The target was a TfoX C-terminal domain-containing protein.

Target sequence: MGELSTLPNIGKTVEQQLNQVGIETIEQLTDIGSRGAWSRIKSIDHSACINRLYALEGAIEGIRWHNLSEEVKEELKDFYNTFK

Starting nanobody, numbered sequentially along the chain: ELQLVESGGGLVQAGGSLTVSCAASGFTFSNAVMGWSRQAPGKERELVAMITSDGYTYYADTVEGRFTISRDNAKNTLYLQMNSLKPEDTAMYYCVAREFVRGTRYSYESIYWGQGTQVTVSG

Structure prediction before any mutation:
Amino acid sequence: MGELSTLPNIGKTVEQQLNQVGIETIEQLTDIGSRGAWSRIKSIDHSACINRLYALEGAIEGIRWHNLSEEVKEELKDFYNTFK
Amino acid sequence: ELQLVESGGGLVQAGGSLTVSCAASGFTFSNAVMGWSRQAPGKERELVAMITSDGYTYYADTVEGRFTISRDNAKNTLYLQMNSLKPEDTAMYYCVAREFVRGTRYSYESIYWGQGTQVTVSG
Repeated sequence: MGELSTLPNIGKTVEQQLNQVGIETIEQLTDIGSRGAWSRIKSIDHSACINRLYALEGAIEGIRWHNLSEEVKEELKDFYNTFK
Repeated sequence: ELQLVESGGGLVQAGGSLTVSCAASGFTFSNAVMGWSRQAPGKERELVAMITSDGYTYYADTVEGRFTISRDNAKNTLYLQMNSLKPEDTAMYYCVAREFVRGTRYSYESIYWGQGTQVTVSG
């Protein structure tokens, strides 16, 4: 298991997808952000869902995605709906 | 001030090719995720293609292998090359951009839509 799997919400499968799109470290994930990382993943996984986007944001914030604020979830959903 | 202006639409015969483009101004194009969405009469808008700021691309299953999205960050221009066009591709094609503030959960990310350019495939 790599560095990214130490974050909440990120297991082996999601870490592999992140690695495939050039994201290997926590610093890289934080710099790119949840929306950017999700957008890259969509290029290799057309089924990337809204929960994947929530998971990435929660990982960056250091919390389980269920604990994201409603405001953050609404902002992420708005982004998701633009590119779903 | 902030604009996405599509151009290049028109009438084309089935099996033909067409390139549409989208000129962007008033925001940092190189930070944006860009996309093309289309809407045919009586149908919901659908994402056709998407390209990240650093070149990762997505295509809807209905156009994969026929359409190519690209961007020229030096010219602030997004392109969609459409080959092997079918009557089903007839739609208004819209450019969309989402710009982000890096490394933050700021709520002020911007969404920009163009006015659209019509592509009509006859035959």

All structures and binding outcomes were computational estimates, and none was measured.

Round 1 made the binder replacements Tyr56→Ile + Tyr106→His, and predicted affinity decreased sharply. Tyr56, in CDR2, had rested against target Val21, Arg40 and Ser43 and hydrogen-bonded to the Val21 backbone, while Tyr106, in CDR3, had no stable partner. The variant could not be placed reliably. An isoleucine side chain cannot form that bond, a plausible cost, although the replacements were not separated.

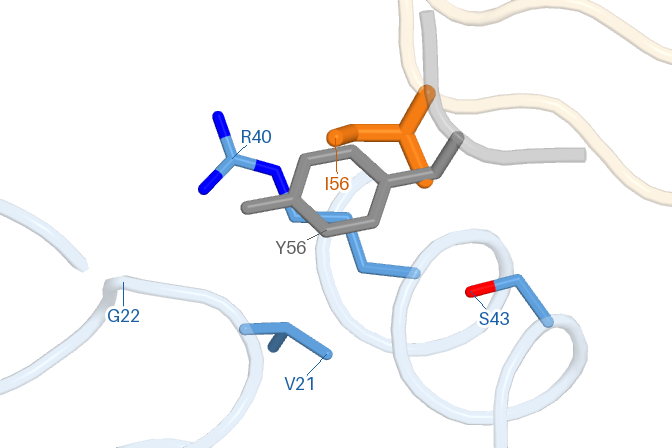
Tyr56→Ile, with the old side chain in gray, the new one in orange and target Val21, Gly22, Arg40 and Ser43 in blue. Dashes in these pictures mark polar contacts in a single prediction; the text counts only contacts that most of the models share.

In round 2, Thr52→Ile in CDR2 scored far below the starting design. Threonine had fitted against target Ser39 and Arg40, and no dependable binding mode emerged with isoleucine. The site may have lacked room for a larger, wholly nonpolar group.

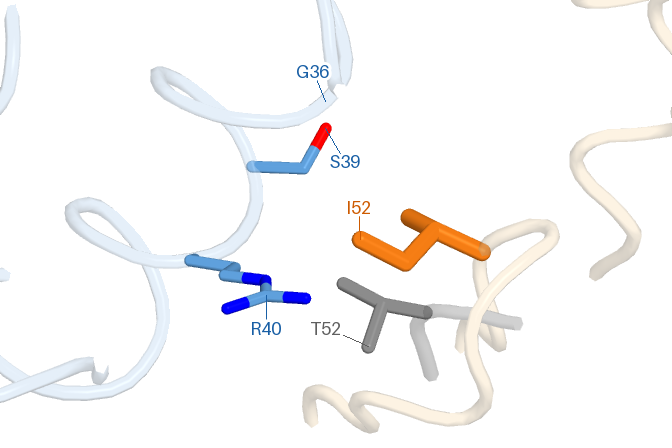
Thr52→Ile beside target Gly36, Ser39 and Arg40.

Tyr108→Arg + Glu109→Ser, in round 3, was computed to be favorable and became the current lead. In CDR3, Glu109 had formed a salt bridge with target Arg35; serine instead hydrogen-bonded to target Glu75 through both side chain and backbone. Arg108 grazed these same residues, where tyrosine had made no lasting contact. Binder Arg98 also gained a salt bridge to Glu75, Tyr106 met target Glu71, and the Ser107 backbone bonded to Arg35. A more positive loop probably suited these acidic residues, though neither replacement could be credited alone.

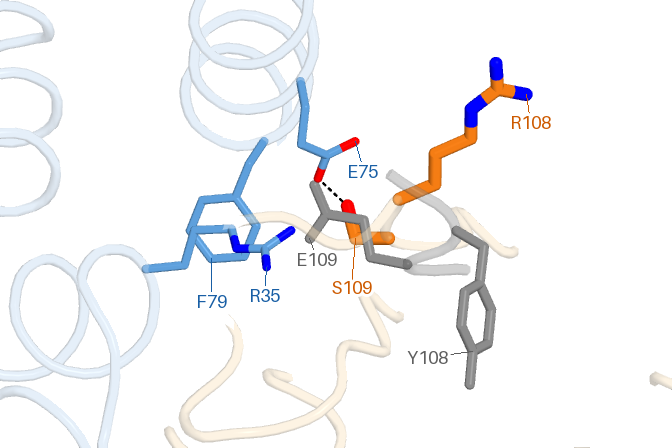
Tyr108→Arg + Glu109→Ser with target Arg35, Glu75 and Phe79.

Round 4 tried Gly103→Leu in CDR3, which the calculation disfavored. Glycine had shared a backbone-to-backbone hydrogen bond with target Asp31, whereas leucine found no steady partner. The binder's Arg98 bridge to Glu75 and Tyr106 contact with Glu71 also disappeared, suggesting that leucine disturbed the wider loop.

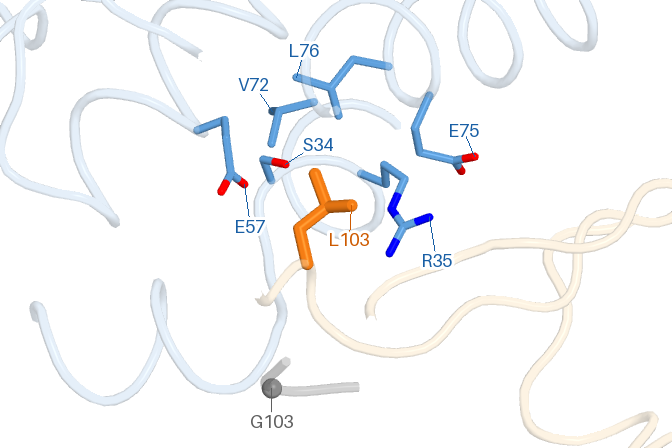
Gly103→Leu, with the old binder laid onto the new pose, among target residues including Arg35, Glu57 and Glu75.

With Val101→Ile in round 5, predicted affinity increased, and the replacement was kept. This CDR3 position went from no persistent contact to brushing target Arg35, while binder Arg102 lost touch with target Ile32. These small shifts did not explain the gain.

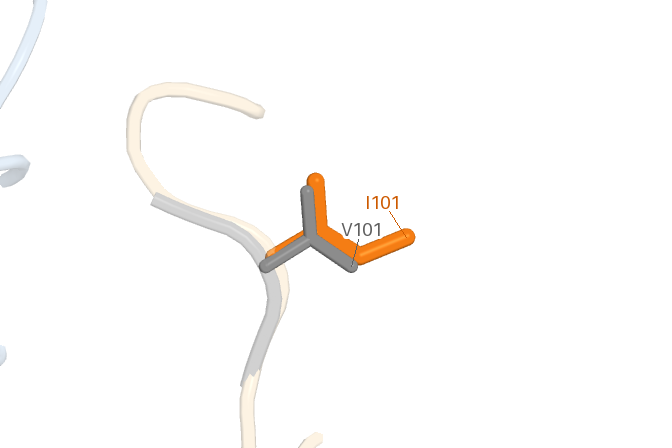
Val101→Ile, with no target residue near enough to be drawn.

Round 6 introduced Phe100→Leu, which scored above the current lead and succeeded it. Both side chains lay against target Arg35 and Phe79, but with leucine, binder Ile111 further along CDR3 regained a contact with target Thr82. The smaller hydrophobic group may have let the loop settle more comfortably.

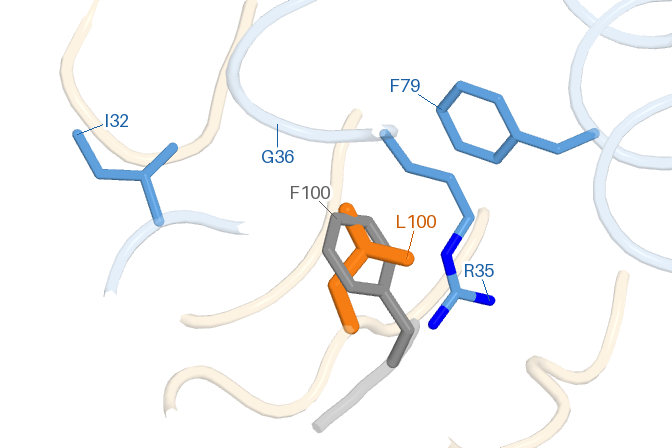
Phe100→Leu beside target Ile32, Arg35, Gly36 and Phe79.

The round 7 variant, Thr57→Leu + Gly103→Leu + Tyr106→Phe, was expected to be a weaker binder. Position 57 in CDR2 only skimmed target Ser43 either way. Leu103 exchanged the backbone bond with target Asp31 for contact with Arg35, Phe106 lost tyrosine's hold on target Val72 and Glu75, and binder Arg102 ceased packing against Asp31. Gly103→Leu had already been unfavorable alone and probably contributed.

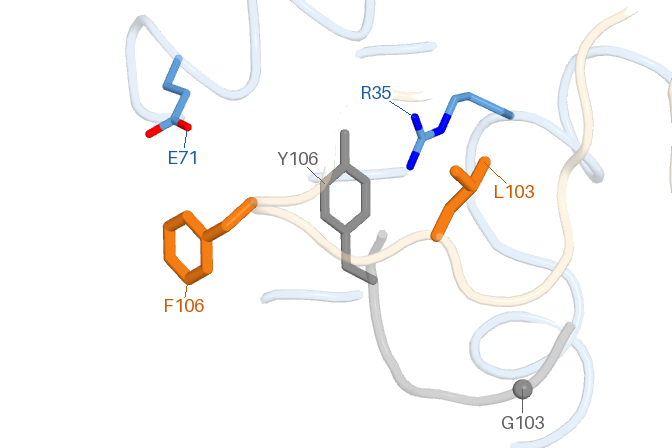
Gly103→Leu + Tyr106→Phe near target Arg35 and Glu71, with the old binder laid onto the new pose.

Thr104→Asn, in round 8, left predicted affinity essentially unchanged and was not adopted. A glancing contact with target Thr30 gave way to one with Arg35, as might be expected of a polar exchange at a peripheral CDR3 position.

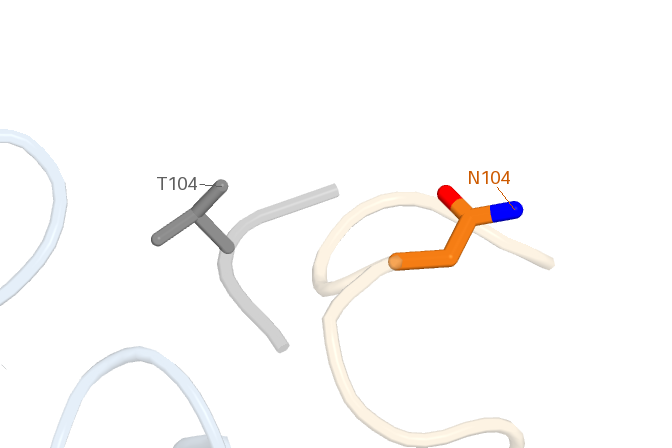
Thr104→Asn, with the old binder laid onto the new pose and no target residue close enough to show.

In round 9, Arg98→Asn + Tyr106→Trp + Ser109→Ile was computed to be unfavorable. Asn98 kept contact with target Phe79 and Phe83 and bonded to Arg35, but gave up salt bridges to Glu75 and Asp78 and a hydrogen bond to Thr82. Trp106 retained only target Val72. Ile109 touched Arg35 and Glu75 without serine's hydrogen bonds to them. Setting a nonpolar group against those charges was one possible cost among several.

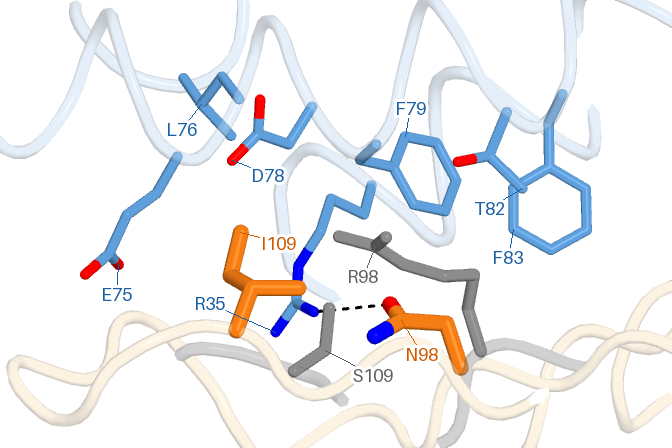
Arg98→Asn + Ser109→Ile with target residues including Arg35, Glu75, Asp78, Phe79 and Phe83.

Round 10 brought Tyr56→Leu + Tyr106→Asp, and predicted affinity decreased. Leu56 still lay against target Val21 and Arg40 but lacked the hydrogen bond to the Val21 backbone. Asp106 left target Val72 and Glu75, perhaps repelled by the glutamate, and binder Gly103 lost its bond to Asp31. Either replacement could have been responsible.

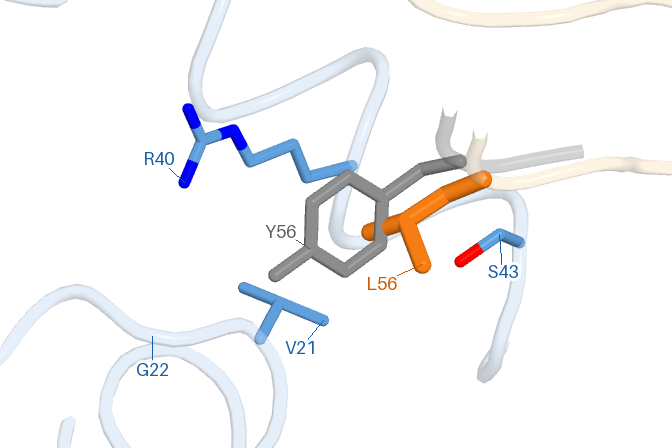
Tyr56→Leu beside target Val21, Gly22, Arg40 and Ser43.

Asp54→Ser + Gly103→Tyr + Ser109→Glu, in round 11, was strongly disfavored by the calculation, and no reliable complex emerged. In the current lead, Asp54 of CDR2 paired with target Arg40, Gly103 bonded to Asp31, and Ser109 to Arg35 and Glu75. Removing the salt bridge and returning an acid to the vicinity of Glu75 may both have hurt.

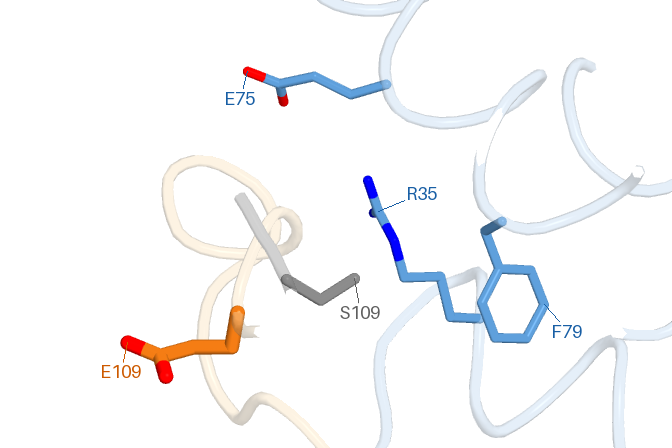
Ser109→Glu with target Arg35, Glu75 and Phe79.

In round 12, Tyr58→Asn + Arg108→Tyr scored far below the current lead. Tyr58 in CDR2 had leaned on target Lys42 and His46, and Arg108 had formed a salt bridge with target Glu71. The variant's placement was uncertain, so the loss of aromatic surface and positive charge offered only a tentative explanation.

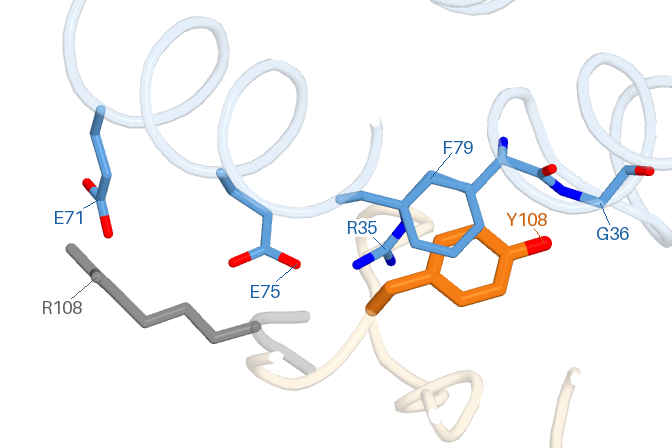
Arg108→Tyr, with the variant laid onto the earlier pose, near target residues including Arg35, Glu71 and Glu75.

Round 13 tested Ser109→Arg alone, and predicted affinity decreased. Serine's hydrogen bonds to target Arg35 and Glu75 vanished with nothing stable in their place. Binder Arg98 also parted from target Asp78, and Ile111 from Thr82. Arginine was probably too long for this position, and may have been repelled by Arg35.

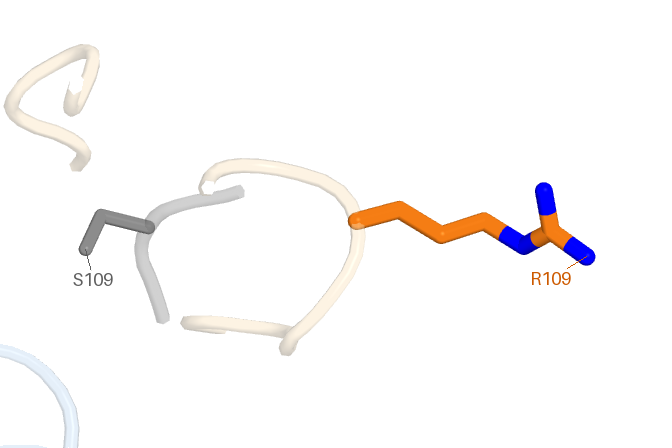
Ser109→Arg, with the old binder laid onto the new pose and no target residue within drawing range.

Gly103→Asn + Tyr106→Asn + Ser109→His, in round 14, was computed to be highly unfavorable. The original residues had tied CDR3 to target Asp31, Arg35, Val72 and Glu75, and the variant had no trustworthy pose. Crowding at position 109 would fit the previous round, but the cause was not isolated.

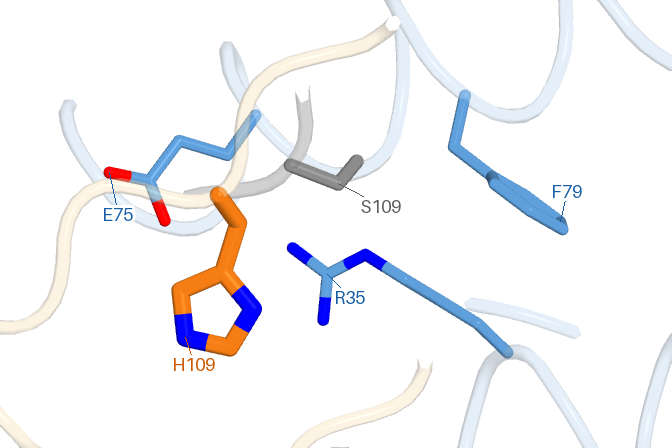
Ser109→His beside target Arg35, Glu75 and Phe79.

Round 15 combined Val33→Ile + Tyr58→Asp + Arg108→Lys, giving what was expected to be a much weaker binder. In CDR1, Ile33 kept target Phe83 and traded Ser39 for Phe79. Asp58 gained a salt bridge to target Lys42 and a hydrogen bond to His46, while Lys108 lost the bridge to Glu71 and merely grazed Glu74. Binder Met50 separated from Lys42, and Arg98 from Asp78, with Arg98 now near the like-charged target Arg35. The new polar bonds apparently did not repay these losses.

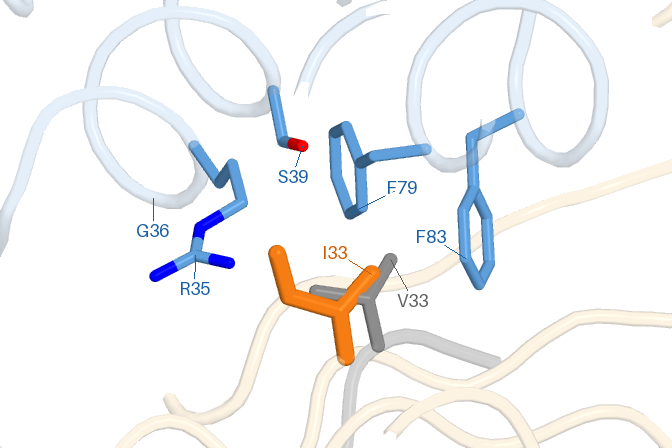
Val33→Ile with target Arg35, Gly36, Ser39, Phe79 and Phe83.

Round 16 combined Val33→Ile + Arg98→Ala + Gly103→Arg, which was favored by the calculation and became the current lead. Ile33 left target Ser39 and spanned Arg35, Phe79 and Phe83. Ala98 surrendered the salt bridges to Glu75 and Asp78 but stayed against both phenylalanines, while binder Val96 reached Phe83 and Trp113 reached Thr82. Arg103 made no lasting contact, and target Asp31 lost both its bond to that position and its bridge to binder Arg102. Better nonpolar packing may have outweighed the polar losses, though no single replacement could be credited.

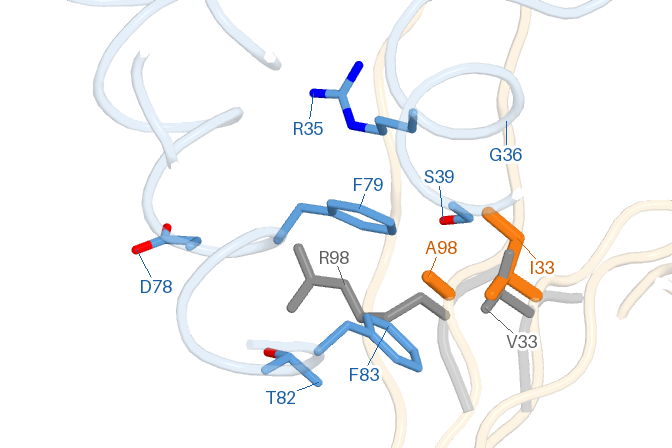
Val33→Ile + Arg98→Ala among target residues including Arg35, Asp78, Phe79, Thr82 and Phe83.

In round 17, Tyr58→Arg + Tyr59→Glu + Tyr106→Phe scored below the current lead. Arg58 left target His46, touched Lys42 and Ser43, and bonded to the Phe83 backbone. Its neighbor Glu59 lost a faint contact with His46, and Phe106 moved from target Val72 to Ile60 and Glu61. Binder Met50 and Thr52 came away from Lys42 and Ser39, respectively, suggesting a less well seated CDR2.

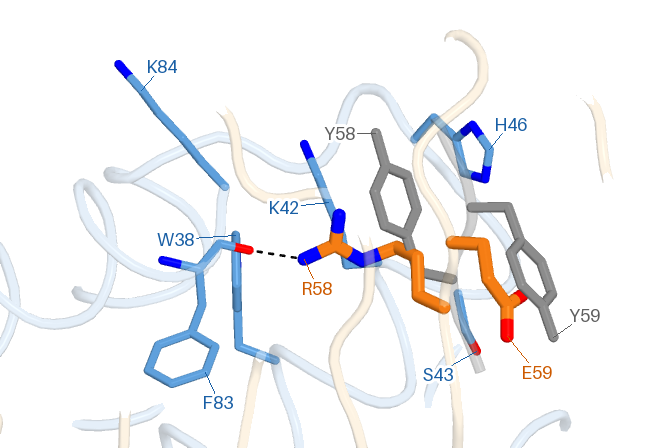
Tyr58→Arg + Tyr59→Glu near target residues including Lys42, Ser43, His46 and Phe83.

The best design overall came from round 16 and carried Val33→Ile + Arg98→Ala + Phe100→Leu + Val101→Ile + Gly103→Arg + Tyr108→Arg + Glu109→Ser. Its predicted affinity was far above that of the starting nanobody, and its interface was modelled with confidence.

Final sequence: ELQLVESGGGLVQAGGSLTVSCAASGFTFSNAIMGWSRQAPGKERELVAMITSDGYTYYADTVEGRFTISRDNAKNTLYLQMNSLKPEDTAMYYCVAAELIRRTRYSRSSIYWGQGTQVTVSG

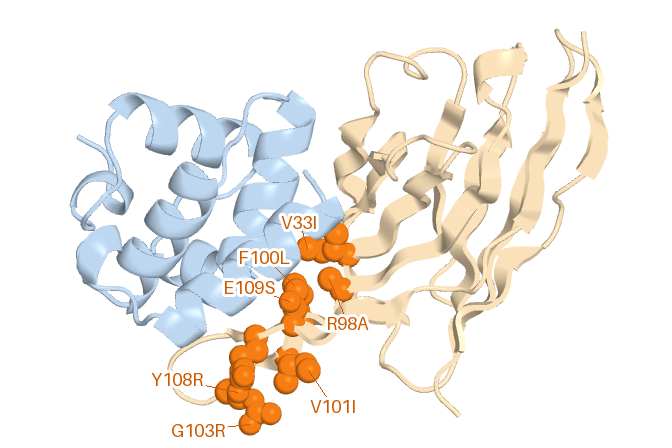
The final complex, with the target in pale blue, the binder in pale orange and side chains that differ from the start as orange spheres.

Against this target, the predictions favored a nonpolar surface over Phe79 and Phe83, supplied by binder Ile33, Leu47, Met50, Val96 and Ala98. Nearby, leucine at 100 and isoleucine at 101 were each favored on their own. The preferred CDR2 kept a small Thr52 against target Ser39, an acidic Asp54 opposite Arg40, a hydrogen-bonding Tyr56 at Val21 and an aromatic Tyr58 against Lys42 and His46. The preferred CDR3 set Tyr106 on target Val72, a positive Arg108 by Glu71 and Glu75, and a small, polar Ser109 at Arg35.

The calculations disfavored isoleucine at binder position 52, leucine at 103 and arginine at 109 individually. Combinations that removed Asp54, Tyr56, Tyr58, Tyr106 or Arg108, or enlarged Ser109, also scored lower, although blame within them remained uncertain. Salt bridges alone were a poor guide to predicted affinity, since the best design gave some up while extending its packing on the target's phenylalanines.